# Design review: a nanobody against a bacterial toxin

The target is a bacterial toxin, or possibly one domain of it. Its binding site brings together helices, strands and loops, with hydrophobic side chains lying among basic ones.

Target sequence: MSEFDWNDEKNLFLEKTRGIGFEDVVFHIHNGDVLDVIRHPDKDRYPNQNIIILNVEGYVYLVPYVKEKGTRFLKTIIPSRKATREYLA

Starting nanobody (VHH): QVQLAETGGGLVQPGGARTLSCAASESIEDFELMGWYRQAPGKPRELVAEILFGGRTNYGDSLKGRFTISRDNAANTVNLQMNNLAPEDTALYYCNAGKEVNFQLEDYWGQGTQVTVSS

Modelled complex:
Amino acid sequence: MSEFDWNDEKNLFLEKTRGIGFEDVVFHIHNGDVLDVIRHPDKDRYPNQNIIILNVEGYVYLVPYVKEKGTRFLKTIIPSRKATREYLA
Amino acid sequence: QVQLAETGGGLVQPGGARTLSCAASESIEDFELMGWYRQAPGKPRELVAEILFGGRTNYGDSLKGRFTISRDNAANTVNLQMNNLAPEDTALYYCNAGKEVNFQLEDYWGQGTQVTVSS
Repeated sequence: MSEFDWNDEKNLFLEKTRGIGFEDVVFHIHNGDVLDVIRHPDKDRYPNQNIIILNVEGYVYLVPYVKEKGTRFLKTIIPSRKATREYLA
Repeated sequence: QVQLAETGGGLVQPGGARTLSCAASESIEDFELMGWYRQAPGKPRELVAEILFGGRTNYGDSLKGRFTISRDNAANTVNLQMNNLAPEDTALYYCNAGKEVNFQLEDYWGQGTQVTVSS
């Protein structure tokens, strides 16, 4: 499927260090667990990035991505206590 | 500015045990994750253990079953219990914490504490 792509080395790093990988993200996106999608507020450093606000079993993760030729290239997966409180309080 | 301070290092006999503690200058509940990395001379820094805010833990591949990470909110520390230590566990052990700031995960590091397993 060309809907999503990512760097394989980054995916392994995230699985090992955070217990969550991009396959989990895709599963939750398709499961209807997206709470919001926003533009990255730092447009100077990240002019083409958007952020998926994702609910993963009661935790909110920030998933920055860029669009590349119709594909969403997922950059990383960041847990956020602030977003958890803001979106799931 | 976040400060992390490791204690508990030192010389230990093979087969021995040791507990490392990491104290933070702010509440450990403010971090998305905290953990321990180690670096032996001439080797890359590697994950030993980490604990996420929700309590989920992850361990380095070669450390399965010997090391346990835990969070003590009352003491404001993250602790690493190391059992059955061997000479290959000799390394500088670093506390690490990650905090989401402006949609980025910022890493903070302690100065490290040396654990030396004699032969």

Numbering runs sequentially along each chain and follows no antibody scheme. All structures and binding changes here come from computation, with nothing measured in the lab.

At the start, the binder's CDR1 lies against target P79 to R81, while CDR2 and nearby framework residues meet target K16 to R18. CDR3 covers a hydrophobic patch formed by target I38, P41, I51, L62 and I78. Each design is made from, and compared with, the best one so far, called the reference.

## CDR2 beside target T17

The first design carries E50D, which is predicted to help binding. Binder E50 rests against target T17 and hydrogen-bonds to the backbone of target R18. Aspartate keeps the charge but is a methylene shorter, so it gives up that bond and only grazes T17. The contacts do not explain the gain. E50D is carried forward, and this design becomes the reference.

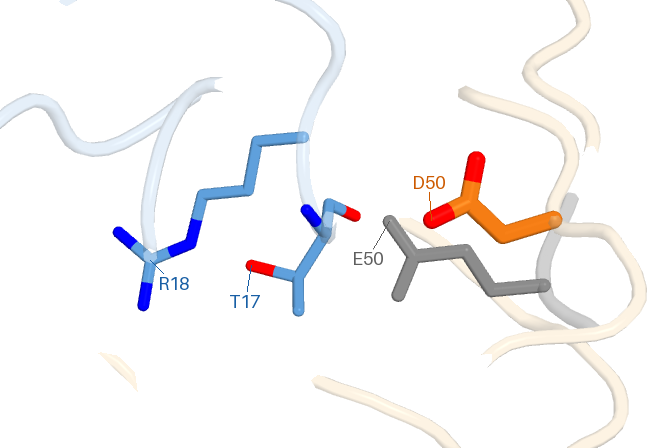
E50D beside target T17 and R18, with the old side chain in gray, the new one in orange and target residues in blue. Throughout, dashed lines are the polar contacts of just the one model drawn; the discussion ignores those that don't recur across predictions.

## CDR1 and CDR3 around target S80 and the hydrophobic patch

Following E32W and E100Y, the target is expected to be bound far worse than by the reference. Binder E32 lies along target P79, S80 and R81 and hydrogen-bonds to the R81 backbone. Binder E100 contacts target L62, I78 and S80, with a hydrogen bond to S80 and a salt bridge to K82. With aromatic rings at both positions, the nanobody cannot be placed reliably. Added bulk and lost polar bonds are plausible causes, but the two replacements cannot be judged separately.

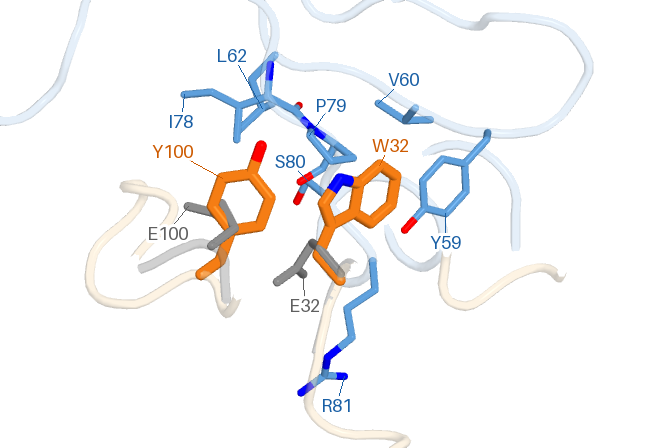
E32W and E100Y laid onto the earlier design's pose, with target Y59, L62 and I78 to R81.

If the binder is edited by E100D, it is predicted to bind much less strongly. No dependable complex emerges, although the charge is unchanged. The likely issue is reach: glutamate can lie across target L62 and I78 while presenting its carboxylate to S80, and aspartate may be too short to do both.

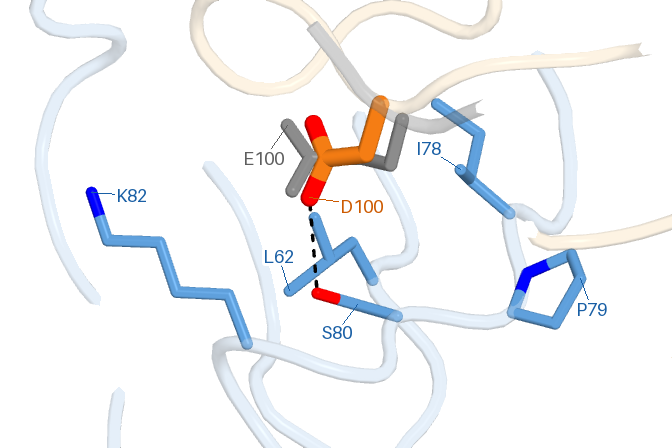
E100D among target L62, I78, P79, S80 and K82.

In modelled binding, the F103N design is severely impaired. Binder F103 sets its ring against target I38, P41, I51 and L62, whereas the asparagine design has no trustworthy bound position. A small polar amide is probably a poor cover for this nonpolar surface.

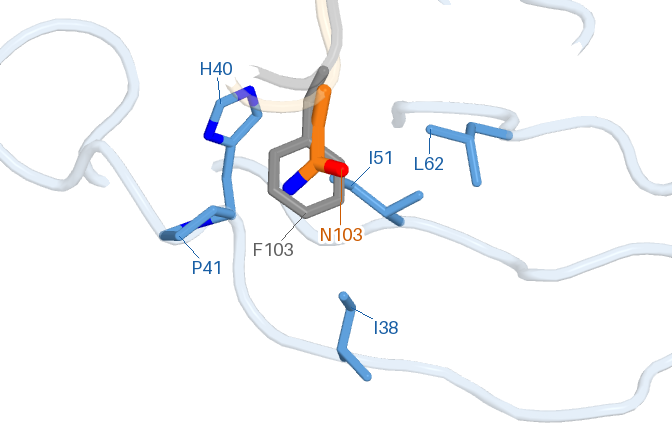
F103N with target I38, H40, P41, I51 and L62.

## The target's K16 to G19 segment and the CDR3 contacts

Engineered into the reference, N58D greatly loosens predicted binding. Binder N58 only skims target E15 to G19, and aspartate stays similarly loose against K16 to G19. Elsewhere, binder F103 gains contact with target H40, and binder E100 loses its salt bridge to target K82. A carboxylate near backbone carbonyls may be unfavorable, but these contacts do little to explain so large a loss.

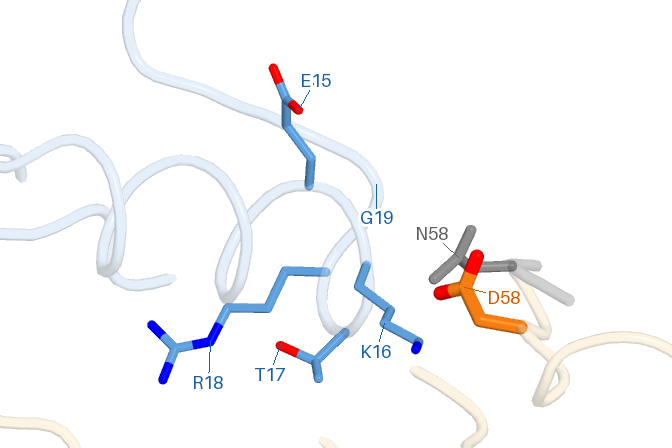
N58D alongside target E15 to G19.

The expected effect of F31V with F103L on affinity is detrimental. Binder position 31 merely brushes target R81 with either side chain. Leucine at 103 keeps target P41, I51 and L62 but loses I38, and binder L47 comes away from target T17. Reduced coverage of the hydrophobic patch is a reasonable explanation, though F31V could also matter by altering the shape of CDR1.

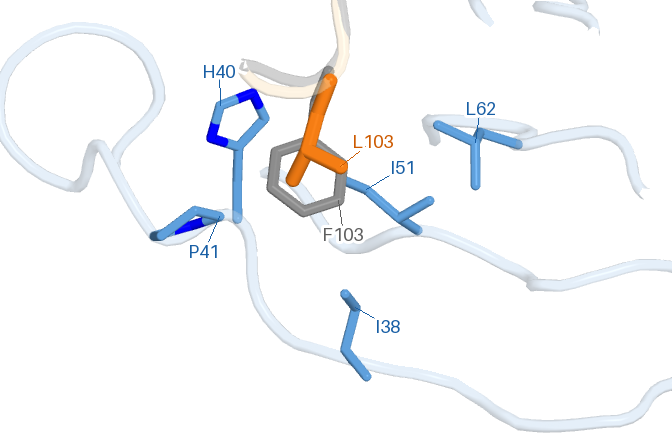
F103L with target I38, H40, P41, I51 and L62.

The next design carries N58H, which is predicted neither to help nor to hurt binding appreciably. Histidine settles against target R18 and G19, where asparagine makes only glancing contact, while the bridge from binder E100 to target K82 disappears. That bridge therefore seems dispensable, and its loss is unlikely to account for N58D by itself. The reference keeps N58.

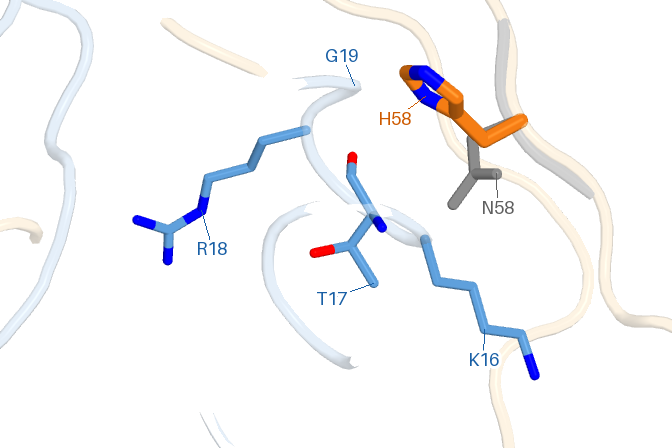
N58H near target K16 to G19, with the old binder laid onto the new pose.

Following L105I, the target is expected to be bound worse than by the reference. Both side chains rest on target I78, and binder F103 adds contact with target H40, so the contacts offer no clear cause. Isoleucine branches closer to the backbone, which might suit this part of CDR3 less well.

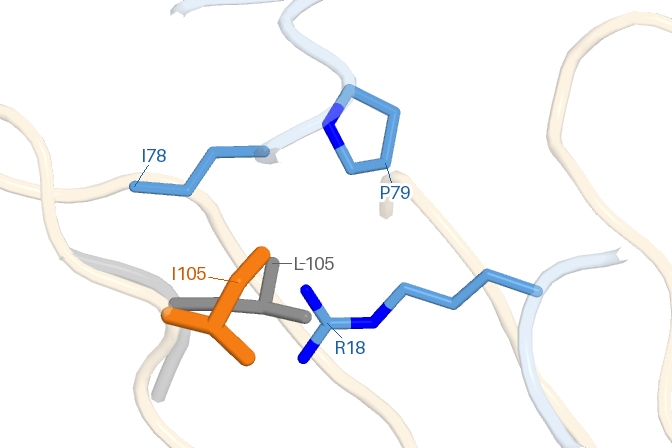
L105I with target R18, I78 and P79.

With E100P, the binder is predicted to hold the target much less strongly, and no reliable bound arrangement is found. Proline cannot reproduce glutamate's side-chain hydrogen bond to target S80, has less reach toward L62 and I78, and restricts the loop backbone. Together with E100D, this suggests that the position needs length as well as a polar tip.

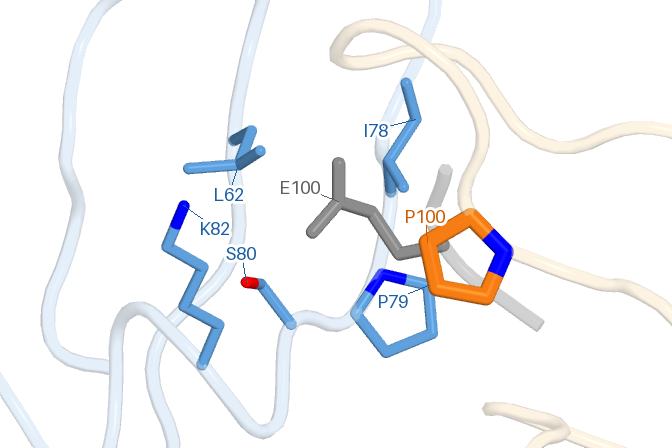
E100P among target L62, I78, P79, S80 and K82.

## The binder's loops between target R18 and R81

In computed binding, the design combining E32D and N58F is essentially unchanged. Binder D32 loses contact with target S80 but keeps P79, R81 and the hydrogen bond to the R81 backbone. Binder F58 lies against target R18 and G19, as histidine does, and binder Q104 loses a hydrogen bond to target Y46. A shorter acid at 32 appears tolerable, although the replacements could be offsetting each other. Neither is carried forward.

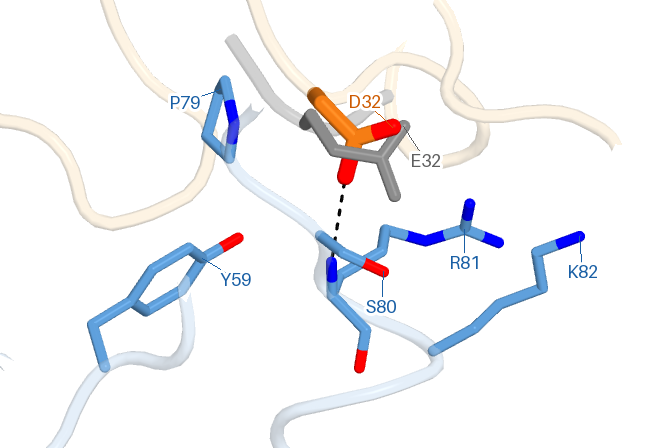
E32D with target Y59 and P79 to K82.

Introduced together, E32L and N58Q sharply loosen predicted binding. The resulting complex is too uncertain to show new contacts. Leucine cannot make the side-chain hydrogen bond that binder E32 forms with the target R81 backbone, while glutamine lengthens an amide that has only light contact with the target. The lost bond is the more obvious suspect, but this pair does not isolate it.

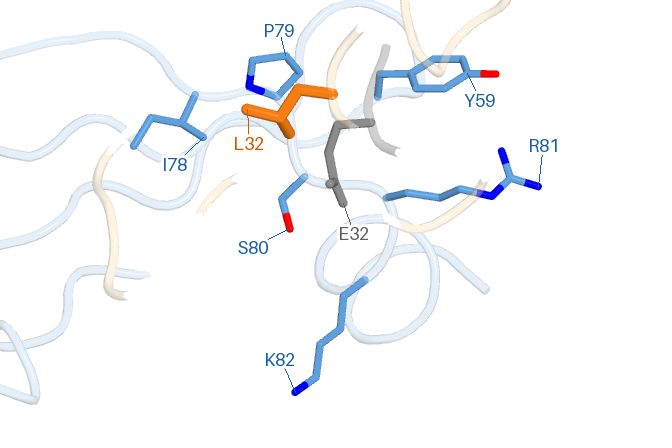
E32L with target Y59 and I78 to K82.

The expected effect of R56E with N58T on affinity is strongly detrimental. In the reference, binder R56 has no consistent target partner and binder N58 only skims target E15 to G19, yet the new design has no credible placement. Those contacts leave the result unexplained. Charge reversal at 56 or a branched side chain at 58 could disturb CDR2.

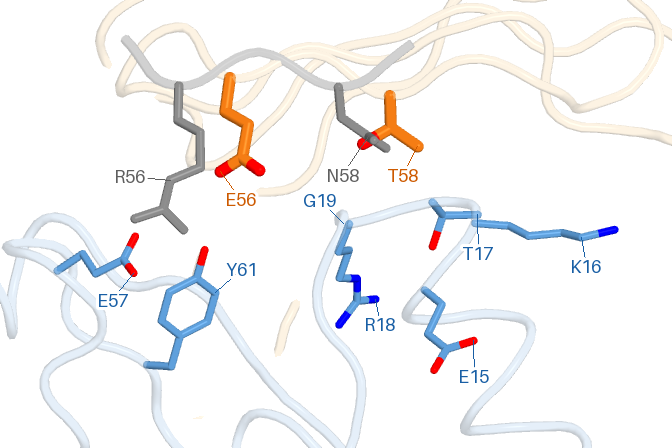
R56E and N58T with target E15 to G19, E57 and Y61.

Another design pairs E32Y with L52F, which is predicted to hurt binding badly. Binder Y32 retains only target P79, losing S80, R81 and the backbone hydrogen bond. Binder position 52 moves from a faint contact with target Y61 to lie against R18. Elsewhere, binder D30 gains a salt bridge to target R85 and binder L105 reaches target R18, while binder L47 and E100 lose their links to target T17 and K82, respectively. These scattered changes suggest a shifted interface whose new contacts do not make up for the old ones.

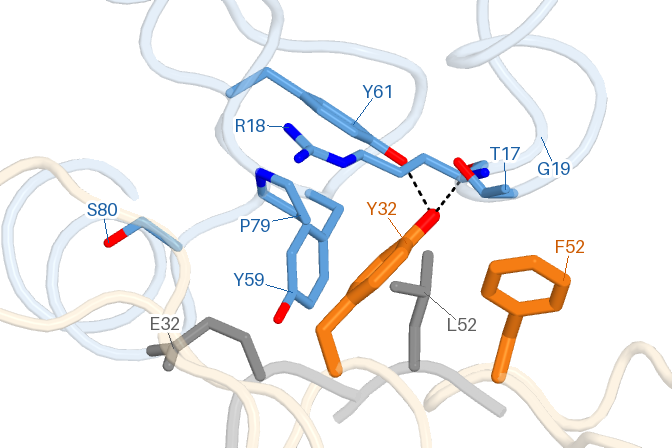
E32Y and L52F with target T17 to G19, Y59, Y61, P79 and S80.

Following E32I alone, the target is expected to be bound far worse than by the reference. The nanobody has no well-defined position, and here the loss can be assigned to residue 32. Branched, nonpolar isoleucine offers no side-chain acceptor to the target R81 backbone. A need for that hydrogen bond would also fit the designs containing tryptophan, leucine, tyrosine and aspartate here.

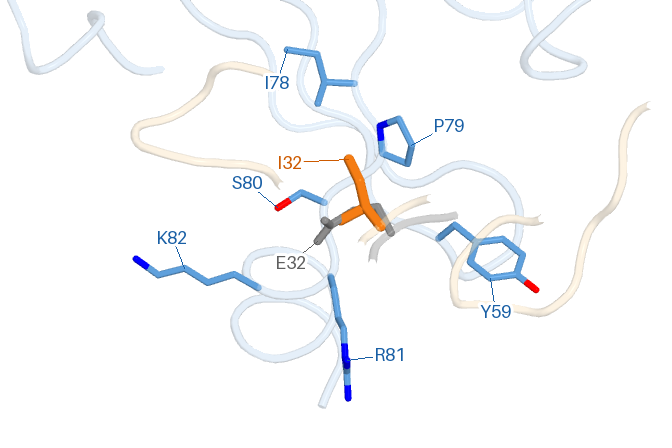
E32I with target Y59 and I78 to K82.

If the binder receives E29V and E100D, it is predicted to bind much less strongly, again without a dependable complex. Binder E29 hydrogen-bonds to target R81 through its own backbone, which valine could in principle still do. E100D shortens the side chain serving target S80 and already causes a large loss alone, so this design says little about E29V.

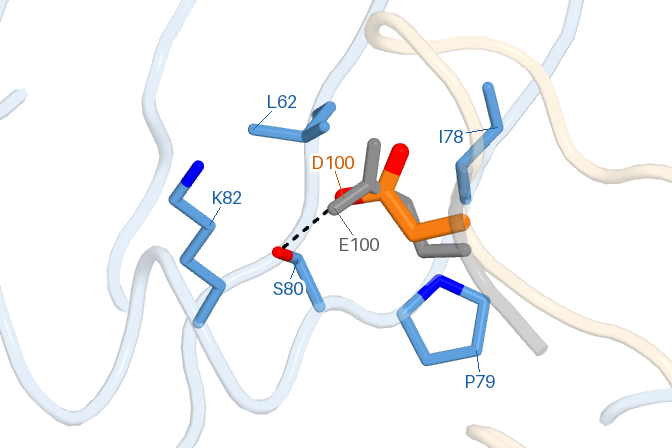
E100D with target L62, I78 to S80, and K82.

In modelled binding, the design with D30V and V101Y is impaired. Binder position 30 grazes target R81 before and after. Binder V101 lightly touches target K82, whereas tyrosine finds no lasting partner, and neighboring binder E100 loses its bridge to K82. Removing an acid near this basic stretch may contribute, but the two effects are not separated. The reference still carries only E50D.

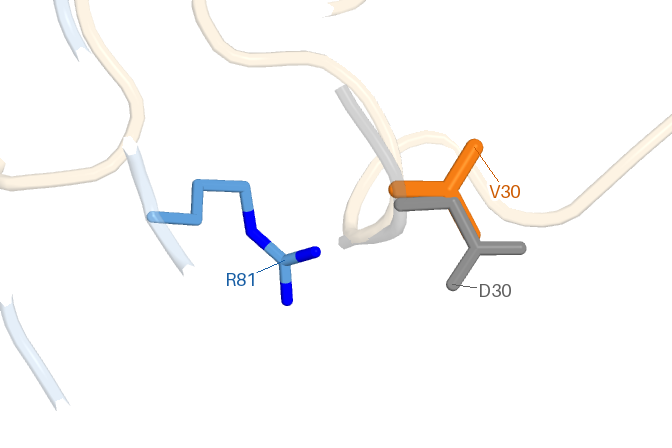
D30V beside target R81.

## CDR2 at target Y59 and CDR3 near target Y46

Engineered into the reference, F53E and F103Y together tighten predicted binding. Binder F53 lies against target Y59 and R81. Glutamate keeps the Y59 contact and forms a salt bridge with R81, giving that positive charge a partner. Binder Y103 retains phenylalanine's contacts with target I38, P41, I51 and L62, so the patch stays covered by a ring. The visible change is at 53, but this design alone cannot divide the credit. Both replacements enter the new reference.

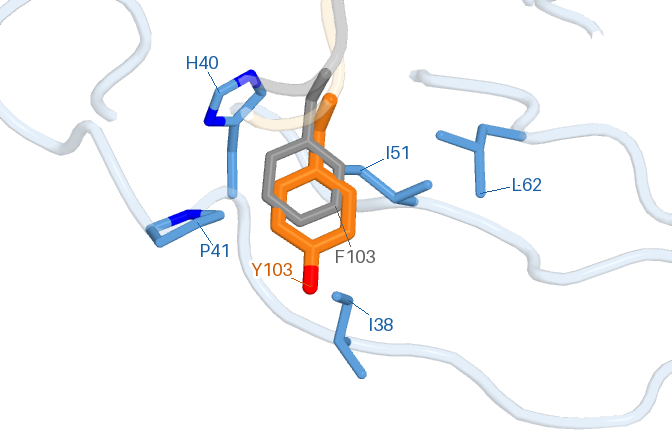
F103Y with target I38, H40, P41, I51 and L62.

The expected effect of Q104E on affinity is beneficial. Binder Q104 hydrogen-bonds to target H40 and Y46 and rests against Y46. Glutamate, almost the same shape, keeps both interactions with Y46 and exchanges the H40 bond for a salt bridge to target R45. That charge pairing plausibly drives the gain. Farther away, binder L33 gains contact with target R18 and binder N58 bonds to the target K16 backbone, while binder R56 loses a hydrogen bond to target Y61. This design becomes the reference.

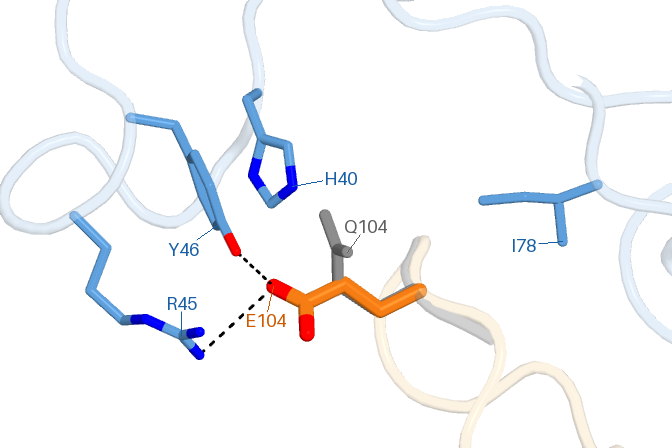
Q104E with target H40, R45, Y46 and I78.

The reversion E53F is predicted to hurt binding. In the current reference, binder E53 lies against target Y59 and Y61 and hydrogen-bonds to Y61, without the earlier R81 salt bridge. Phenylalanine returns to target Y59 and R81. Binder E32 gains a hydrogen bond to target Y59, but binder R56 and N58 lose theirs to the target backbone at R18 and K16, respectively. This single replacement shows that glutamate is favored at 53 in this background, probably because it can engage polar partners that phenylalanine cannot. The reference keeps E53.

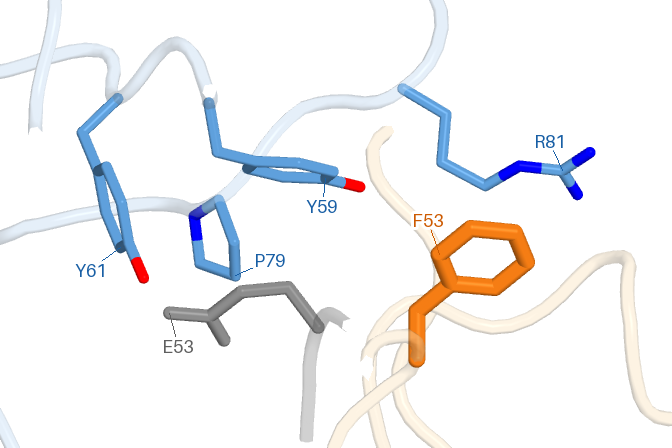
E53F with target Y59, Y61, P79 and R81.

## The interface as a whole

The best design carries E50D, F53E, F103Y and Q104E. It is predicted to bind far better than the starting nanobody, and its interface is modelled with confidence.

Final sequence: QVQLAETGGGLVQPGGARTLSCAASESIEDFELMGWYRQAPGKPRELVADILEGGRTNYGDSLKGRFTISRDNAANTVNLQMNNLAPEDTALYYCNAGKEVNYELEDYWGQGTQVTVSS

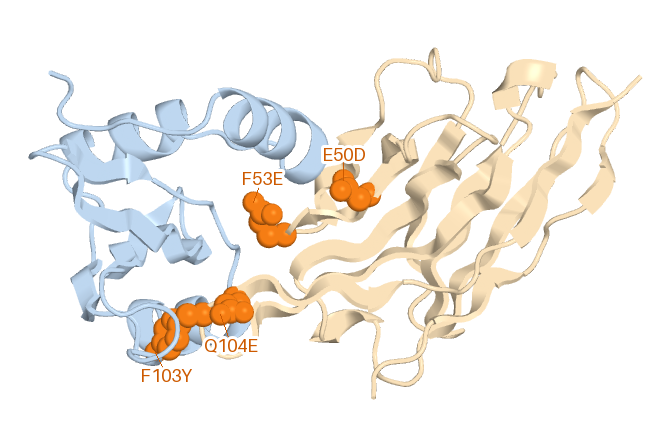
The whole final complex, with the target in pale blue, the binder in pale orange and side chains that differ from the start as orange spheres.

The predictions favor an interface anchored by binder positions 32, 100 and 103. Position 32 suits an acid that can bond to the target R81 backbone: glutamate, or possibly aspartate, which is seen only alongside N58F. Position 100 suits full-length glutamate, spanning target L62 and I78 and bonding to S80. Position 103 suits an aromatic ring over target I38, P41, I51 and L62, with no isolated evidence that tyrosine outperforms phenylalanine.

Around these anchors, the predictions favor aspartate at binder 50, glutamate at 53 beside target Y59 and Y61, glutamate at 104 facing target R45 and Y46, and leucine at 105 on target I78. Binder position 58 accepts asparagine or histidine, and perhaps phenylalanine.

The changes to avoid, on the same computed evidence, are nonpolar or bulky residues at binder 32, aspartate or proline at 100, a small polar residue at 103, and isoleucine at 105. Negative charge is favored only in particular places: despite the basic target residues nearby, both N58D and the R56E and N58T pair greatly weaken predicted binding.